The binder, a nanobody, covered a mostly helical surface of a helix-turn-helix domain-containing protein from Pasteurellaceae, where hydrophobic side chains lie among charged ones. Nothing was measured: all structures and outcomes here are computed predictions.

Target: MTTQSETIQTIEQAQSVQPYQKKLINIEEVKAITGFSTTTIYKLMNKGEFPKAKKCGRSTRWRLADIESYIAS

Starting binder: EVQLVESGGGLVQPGGSLRLSCAASGFDFYIYFMSWVRQAPGKGLEWVSYISGYLGTTNYADSVKGRFTISRDNSKNTLYLQMNSLRAEDTASYYCARLIPARREFSVWGQGTLVTVSS

The two are predicted to dock like this:
Amino acid sequence: MTTQSETIQTIEQAQSVQPYQKKLINIEEVKAITGFSTTTIYKLMNKGEFPKAKKCGRSTRWRLADIESYIAS
Amino acid sequence: EVQLVESGGGLVQPGGSLRLSCAASGFDFYIYFMSWVRQAPGKGLEWVSYISGYLGTTNYADSVKGRFTISRDNSKNTLYLQMNSLRAEDTASYYCARLIPARREFSVWGQGTLVTVSS
Repeated sequence: MTTQSETIQTIEQAQSVQPYQKKLINIEEVKAITGFSTTTIYKLMNKGEFPKAKKCGRSTRWRLADIESYIAS
Repeated sequence: EVQLVESGGGLVQPGGSLRLSCAASGFDFYIYFMSWVRQAPGKGLEWVSYISGYLGTTNYADSVKGRFTISRDNSKNTLYLQMNSLRAEDTASYYCARLIPARREFSVWGQGTLVTVSS
């Protein structure tokens, strides 16, 4: 039995920061995690005070990492 | 159904350690900030810590900094609180909660798990 490999993997799993990956979320998800209204989000975007959205065809999406960084700032 | 269920509470001596778990279900756990909040007997609610969903950014109340570590495993939909160097004043019911950071509001609460620190 090897405990070092299991321990390292468990520690890494419990303490790891998720690898950066593109995770795009929609307006309803942005509203849910920020608590902002749609009107507030677009008002802040128009002022340049909110993360820029990405157009995916007719859909508007935001990078989750950008929203989290905005909230933490 | 949106649900948070805490576990891991119990009786522990001063200086001891406990690890709390919170199992989440019924929502996309990985996008939400999560928090621990505690309530000492006869007292109000005290915020303990939060962690962001994706980046894992953490923050702690001054009363627990250096002793408590919040973490999450998004693959298991589980939130954790590692509590070390426990003191009598850490005695409380500990609640897992879904946090809306900008509003400082908790949108979903667990039922709580009791931690008693006593000799």

Residues are numbered sequentially along each chain, without an antibody numbering scheme. Initially, CDR1 lay against target K23, E29, A32 and I33, CDR2 gathered around target E68, and CDR3 reached target G35, F36 and I71. The starting design was the first running best.

## Variant 1: I31K, Y32V

Binder I31 touched target E29, I33 and L64, and Y32 touched target A32 and I33. Carrying both swaps, the binder was predicted to lose affinity. No reliable pose emerged; adding a charge and removing a ring probably weakened the cover over target I33.

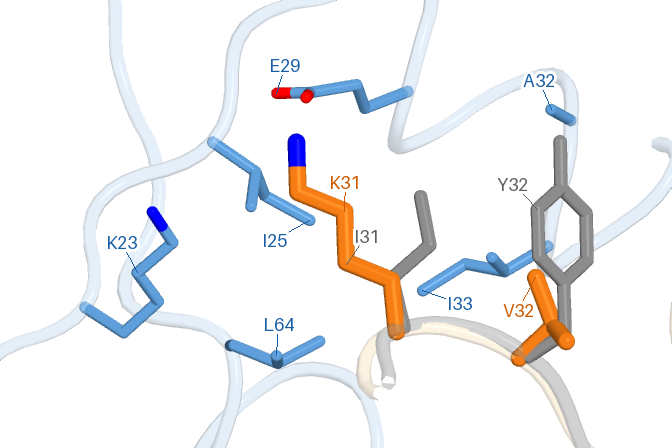
I31K and Y32V on the earlier pose near target E29, A32, I33 and L64, with old side chains gray, new ones orange and target residues blue. Dashes in these pictures mark polar contacts in a single prediction; the text goes by what most predictions agree on, which may be fewer bonds.

## Variant 2: A102L

Binder A102 touched only target F36. Computed against the running best, A102L was strongly positive for binding. Leucine kept F36 and added target T34, Y70 and I71, apparently filling hydrophobic space that alanine's methyl group could not reach. This became the running best.

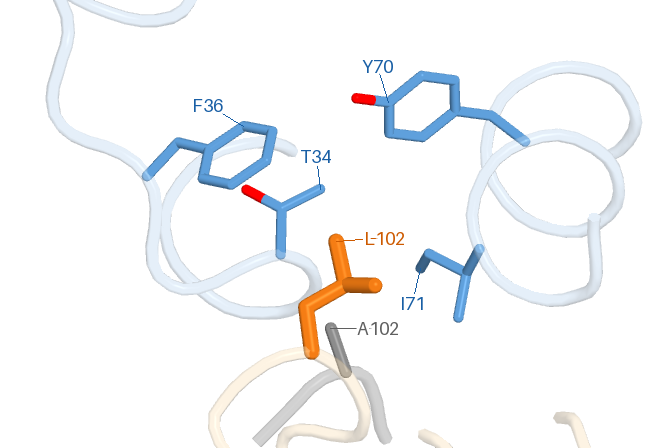
A102L with target T34, F36, Y70 and I71.

## Variant 3: Y54E

Binder Y54 rested on target Q21, K23, L64 and A65, with a backbone hydrogen bond to target E68. In the prediction, Y54E seemed to hurt binding. The pose moved, and glutamate kept only L64 and the backbone bond. Losing the ring's broad contact was the likely cost.

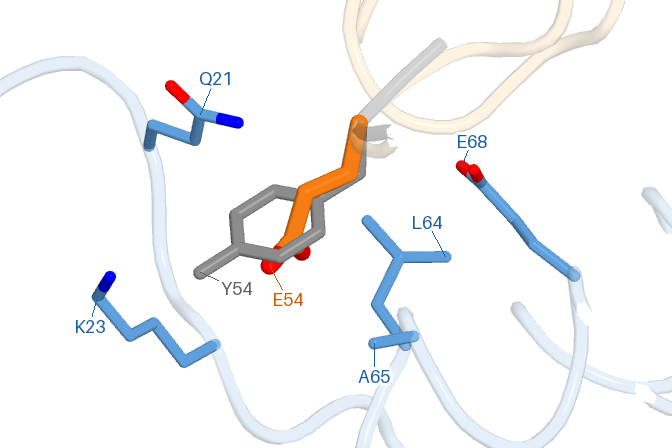
Y54E with target Q21, K23, L64, A65 and E68.

## Variant 4: Y54K

Lysine replaced the same tyrosine, which spanned target Q21, K23, L64 and A65. The model suggested that Y54K left affinity far lower than before. The binder found no dependable placement, perhaps because it lost the ring and brought a positive charge toward target K23.

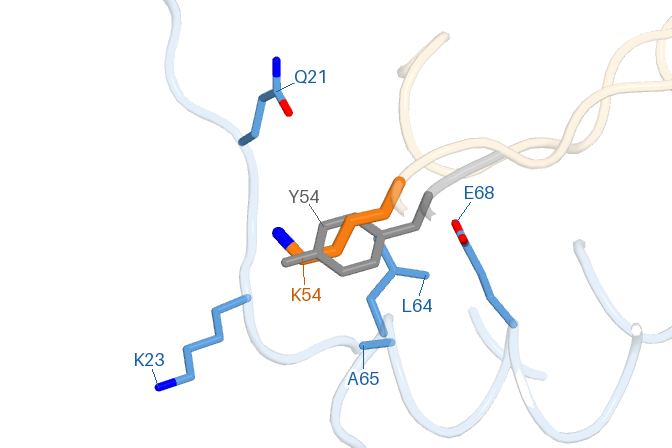
Y54K with target Q21, K23, L64, A65 and E68.

## Variant 5: Y54L, I100L

Binder Y54 still lay across that patch, while I100 only grazed target residues A32 through G35. The pair was predicted to be unfavorable for binding. L54 kept target L64, A65 and the E68 bond but lost Q21 and K23; L100 settled against target I33. The reduced reach at 54 may explain this, though neither swap was isolated.

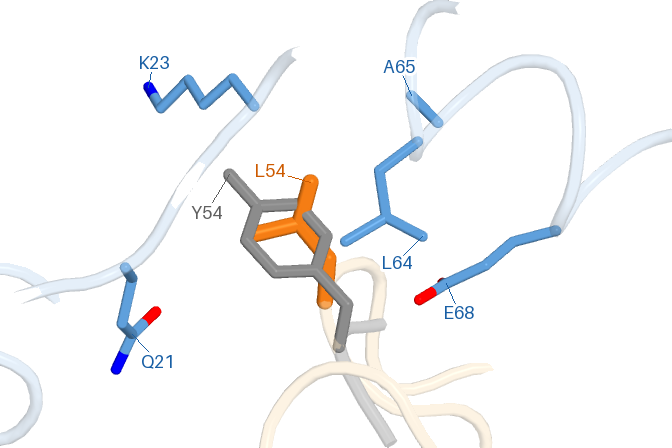
Y54L with target Q21, K23, L64, A65 and E68.

## Variant 6: S52M

Binder S52 hydrogen-bonded to target E68. With S52M, predicted affinity fell sharply. No credible complex formed. Methionine cannot donate that bond and probably crowded a spot suited to a small hydroxyl.

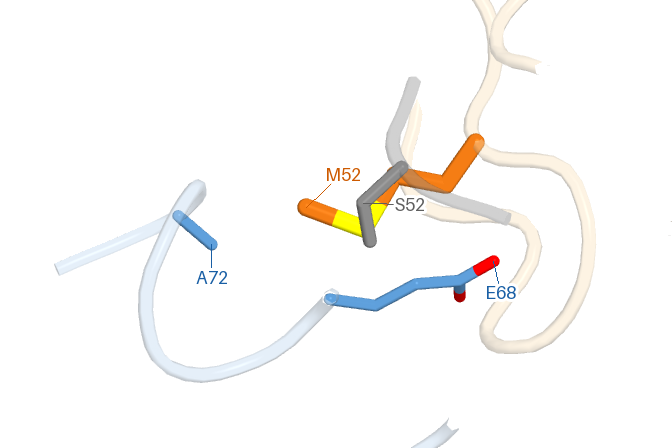
S52M with target E68 and A72.

## Variant 7: F33R, Y54N, L55I

Binder F33 touched target I71, Y54 covered the Q21 and L64 patch, and L55 touched target A65 and E68. Against the running best, the trio computed as strongly negative for binding. The pose was too uncertain to read. Replacing two rings with polar groups plausibly stripped away hydrophobic contact.

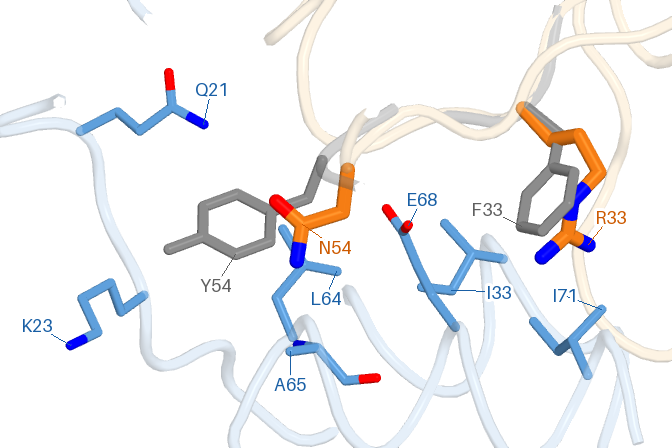
Y54N and F33R on the earlier pose near target Q21, L64, E68 and I71.

## Variant 8: D28T, F33Y, Y54E

Binder D28 sat near the like-charged target E29, F33 touched target I71, and Y54 spanned target Q21, K23, L64 and A65. Together, the swaps seemed to help predicted binding. In a shifted pose, T28 made no lasting contact and Y33 kept I71. E54 touched K23, L64 and A65, hydrogen-bonding to the A65 backbone while retaining its bond to target E68.

Y54E alone had hurt, so relief of the repulsion at 28, the tyrosine at 33 or the new pose may have made the difference. All three swaps entered the running best.

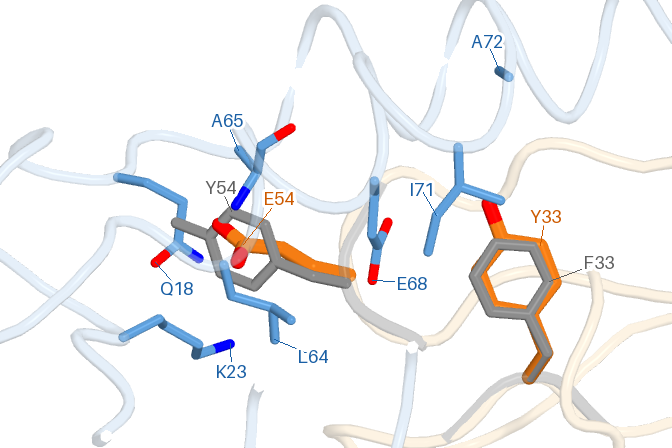
Y54E and F33Y, with the old binder laid onto the new pose, near target K23, L64, A65, E68 and I71.

## Variant 9: G53F, G56N

Binder G53 made a backbone hydrogen bond to target E68, and G56 brushed target Q9 and E68. The model put affinity far lower after these swaps. It gave no trustworthy pose. Glycines permit tight turns and close approach, and the added side chains may have prevented either.

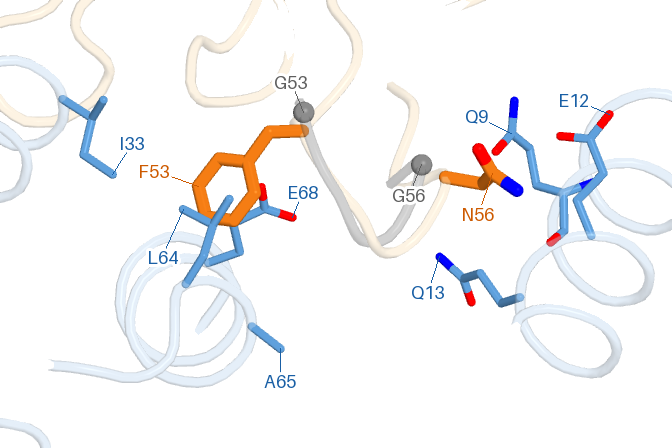
G53F and G56N on the earlier pose near target Q9, L64 and E68.

## Variant 10: S52R, T57V, L102F

Binder S52 bonded to target E68, T57 skimmed target Q13, and L102 sat among target T34, F36, Y70 and I71. The combination was predicted to be highly unfavorable for binding. No convincing pose remained. Arginine could pair with E68 in principle but, like methionine, may have been too large at 52; the other swaps could also have contributed.

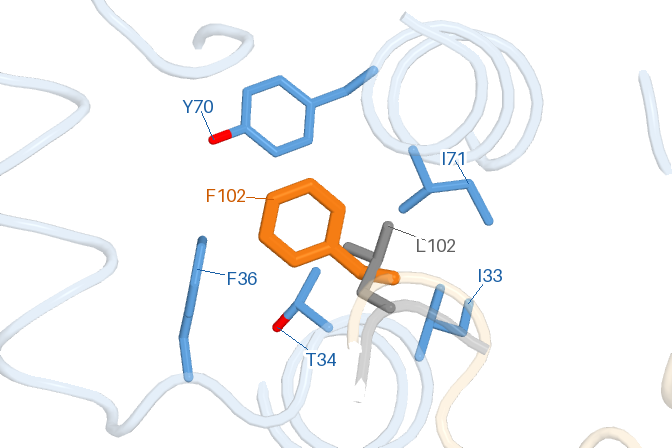
L102F with target T34, F36, Y70 and I71.

## Variant 11: I31H, L55V, P101F

Binder I31 touched target E29 and I33, L55 touched target A65 and E68, and P101 touched target I71. A binder carrying all three swaps was expected to bind much more weakly. Its placement was unresolved, so contacts could not explain the loss. Every CDR had changed at a contact point.

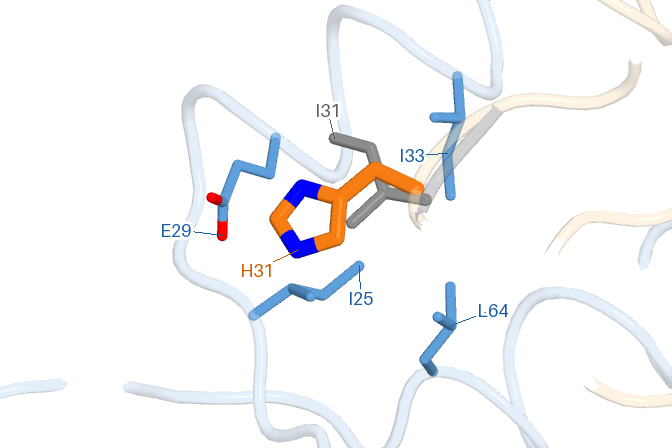
I31H on the earlier pose near target I25, E29, I33 and L64.

## Variant 12: Y33W, E54V

Binder Y33 touched only target I71, while E54 lay against target K23, L64 and A65. Computed against the running best, the pair was positive for binding. The pose shifted, and W33 spanned target E68, I71 and A72. V54 touched target Y20, Q21, L64 and E68, with backbone hydrogen bonds to Q21 and E68. Binder Y30 and framework N74 gained target Y20, and binder L55 gained Q21.

The larger ring and the compact, uncharged valine probably allowed a closer fit, though their shares were unknown. This became the running best.

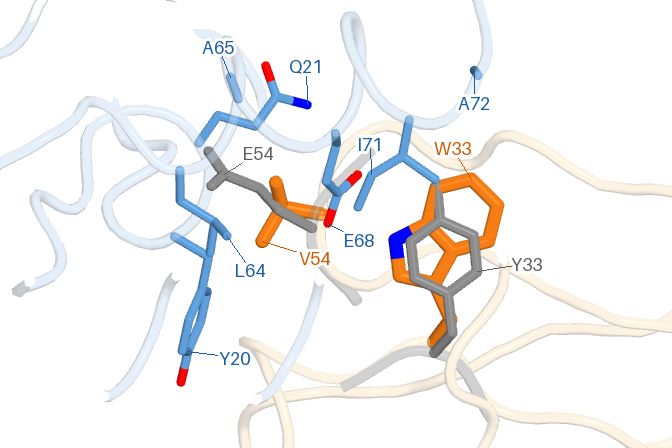
E54V and Y33W with target Y20, Q21, L64, E68, I71 and A72.

## Variant 13: W33S

Binder W33 covered target E68, I71 and A72. W33S seemed to hurt modelled binding badly. The pose moved and serine held no stable contact, suggesting that this position needed a large side chain to reach the target helix.

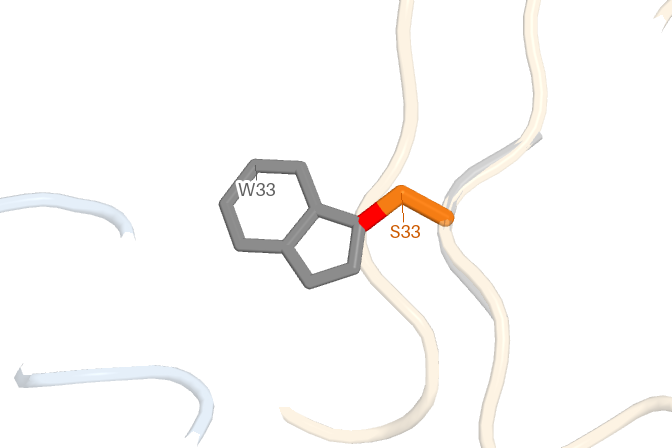
W33S with the old binder laid onto the new pose and no target residue near enough to draw.

## Variant 14: Y30F, W33I

Binder Y30 touched target Y20, K23 and L64, and W33 touched target E68, I71 and A72. The model suggested that these swaps left affinity much lower. F30 kept the same neighbors, but I33 of the binder reached only I71. Binder V54 traded target Q21 for A65, and L102 picked up target Y70. Losing the tryptophan was the likelier cause, although the missing hydroxyl at 30 could not be excluded.

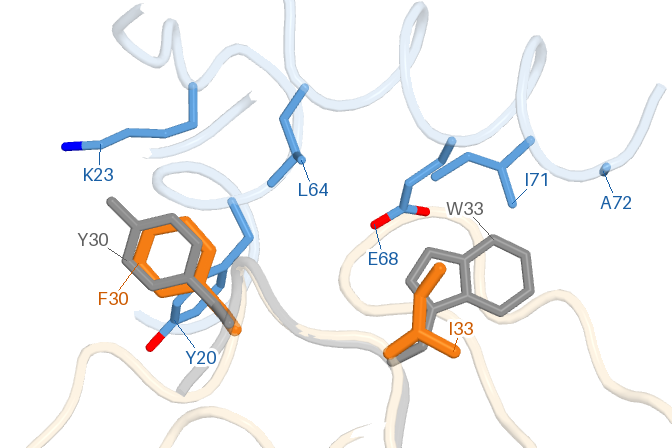
Y30F and W33I with target Y20, K23, L64, E68, I71 and A72.

## Variant 15: L55E, P101I

Binder L55 touched target Q21, A65 and E68, and P101 touched target I71. The pair was strongly unfavorable for predicted binding. No firm pose was found. Glutamate may have repelled E68, and removing proline may have loosened CDR3.

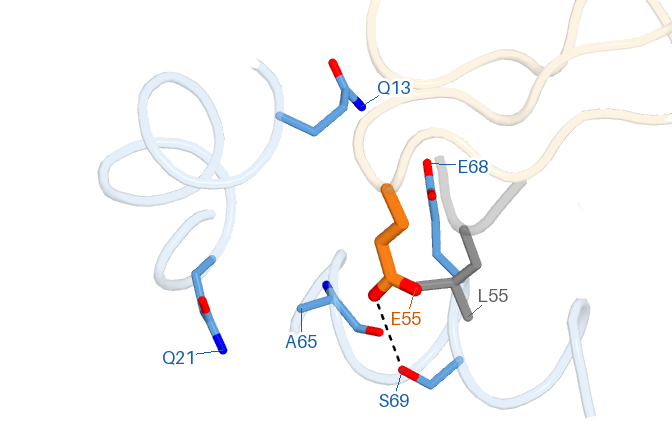
L55E with target Q21, A65, E68 and S69.

## Variant 16: G53L

Binder G53 hydrogen-bonded through its backbone to target E68. With G53L, affinity was predicted to drop steeply. The pose changed, and leucine lost the bond, merely grazing target L64 and E68. Binder Y30 lost L64, W33 lost target A72 and V54 lost target Q21, though L102 gained target Y70. The added bulk apparently pushed CDR2 away.

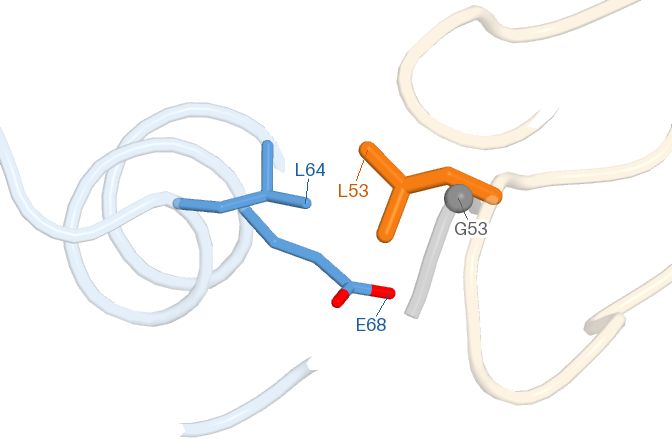
G53L with target L64 and E68.

## Variant 17: I31L, V54Y, L102I

Binder I31 touched target E29, I33 and L64; V54 touched target Y20, Q21, L64 and E68; and L102 touched target T34, F36 and I71. Against the running best, the set computed as strongly negative for binding. L31 lost I33, but I102 added target Y70, and Y54 hydrogen-bonded to the backbone of target Y20, Q21 and K22. Binder Y30 and N74 lost Y20, and L55 lost Q21. Tyrosine may have gained contacts at its neighbors' expense, but no swap was isolated.

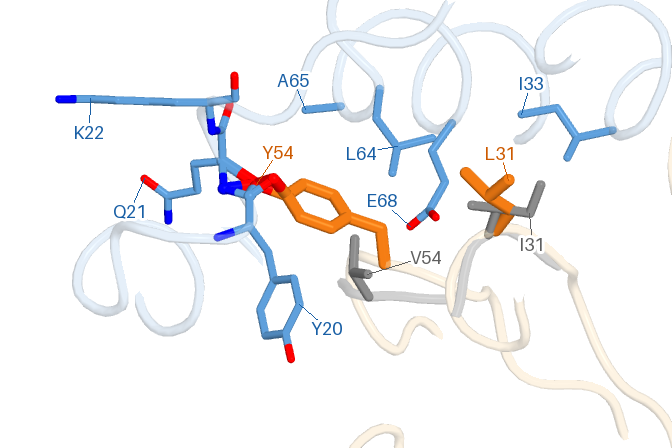
V54Y and I31L, with the old binder laid onto the new pose, near target Y20, Q21, K22, I33 and L64.

## The final design

Variant 12 was the overall best, differing from the start by D28T, F33W, Y54V and A102L. Its interface was confidently modelled, and its predicted binding was far better than the start's.

Final binder: EVQLVESGGGLVQPGGSLRLSCAASGFTFYIYWMSWVRQAPGKGLEWVSYISGVLGTTNYADSVKGRFTISRDNSKNTLYLQMNSLRAEDTASYYCARLIPLRREFSVWGQGTLVTVSS

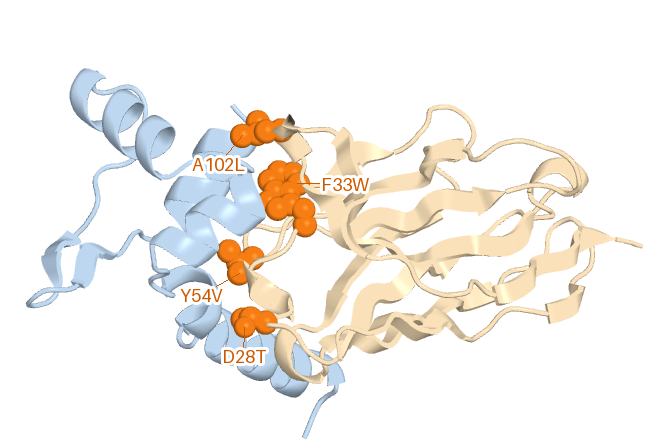
The final complex, target pale blue and binder pale orange, with side chains that differ from the start as orange spheres.

## What the target wants

The predictions favored hydrophobic cover around target I71: leucine at binder 102, reaching target T34 and F36, and a large aromatic at 33, with tryptophan in the best design. They also favored a compact CDR2 around target E68, with S52 supplying a hydroxyl and G53, V54 and L55 supplying backbone bonds. The preference at 54 depended on context, with valine succeeding alongside W33.

Binder Y30, I31 and Y32 covered the patch formed by target Y20, K23, A32, I33 and L64, while P101 and R103 met target I71 and G35. A neutral residue at 28 avoided a like charge near target E29. These positions were never tested singly, so their requirements were less certain.

The predictions argued most clearly against bulk at 52 or 53, a small side chain at 33 and lysine at 54, and more tentatively against charge at 31 or 55.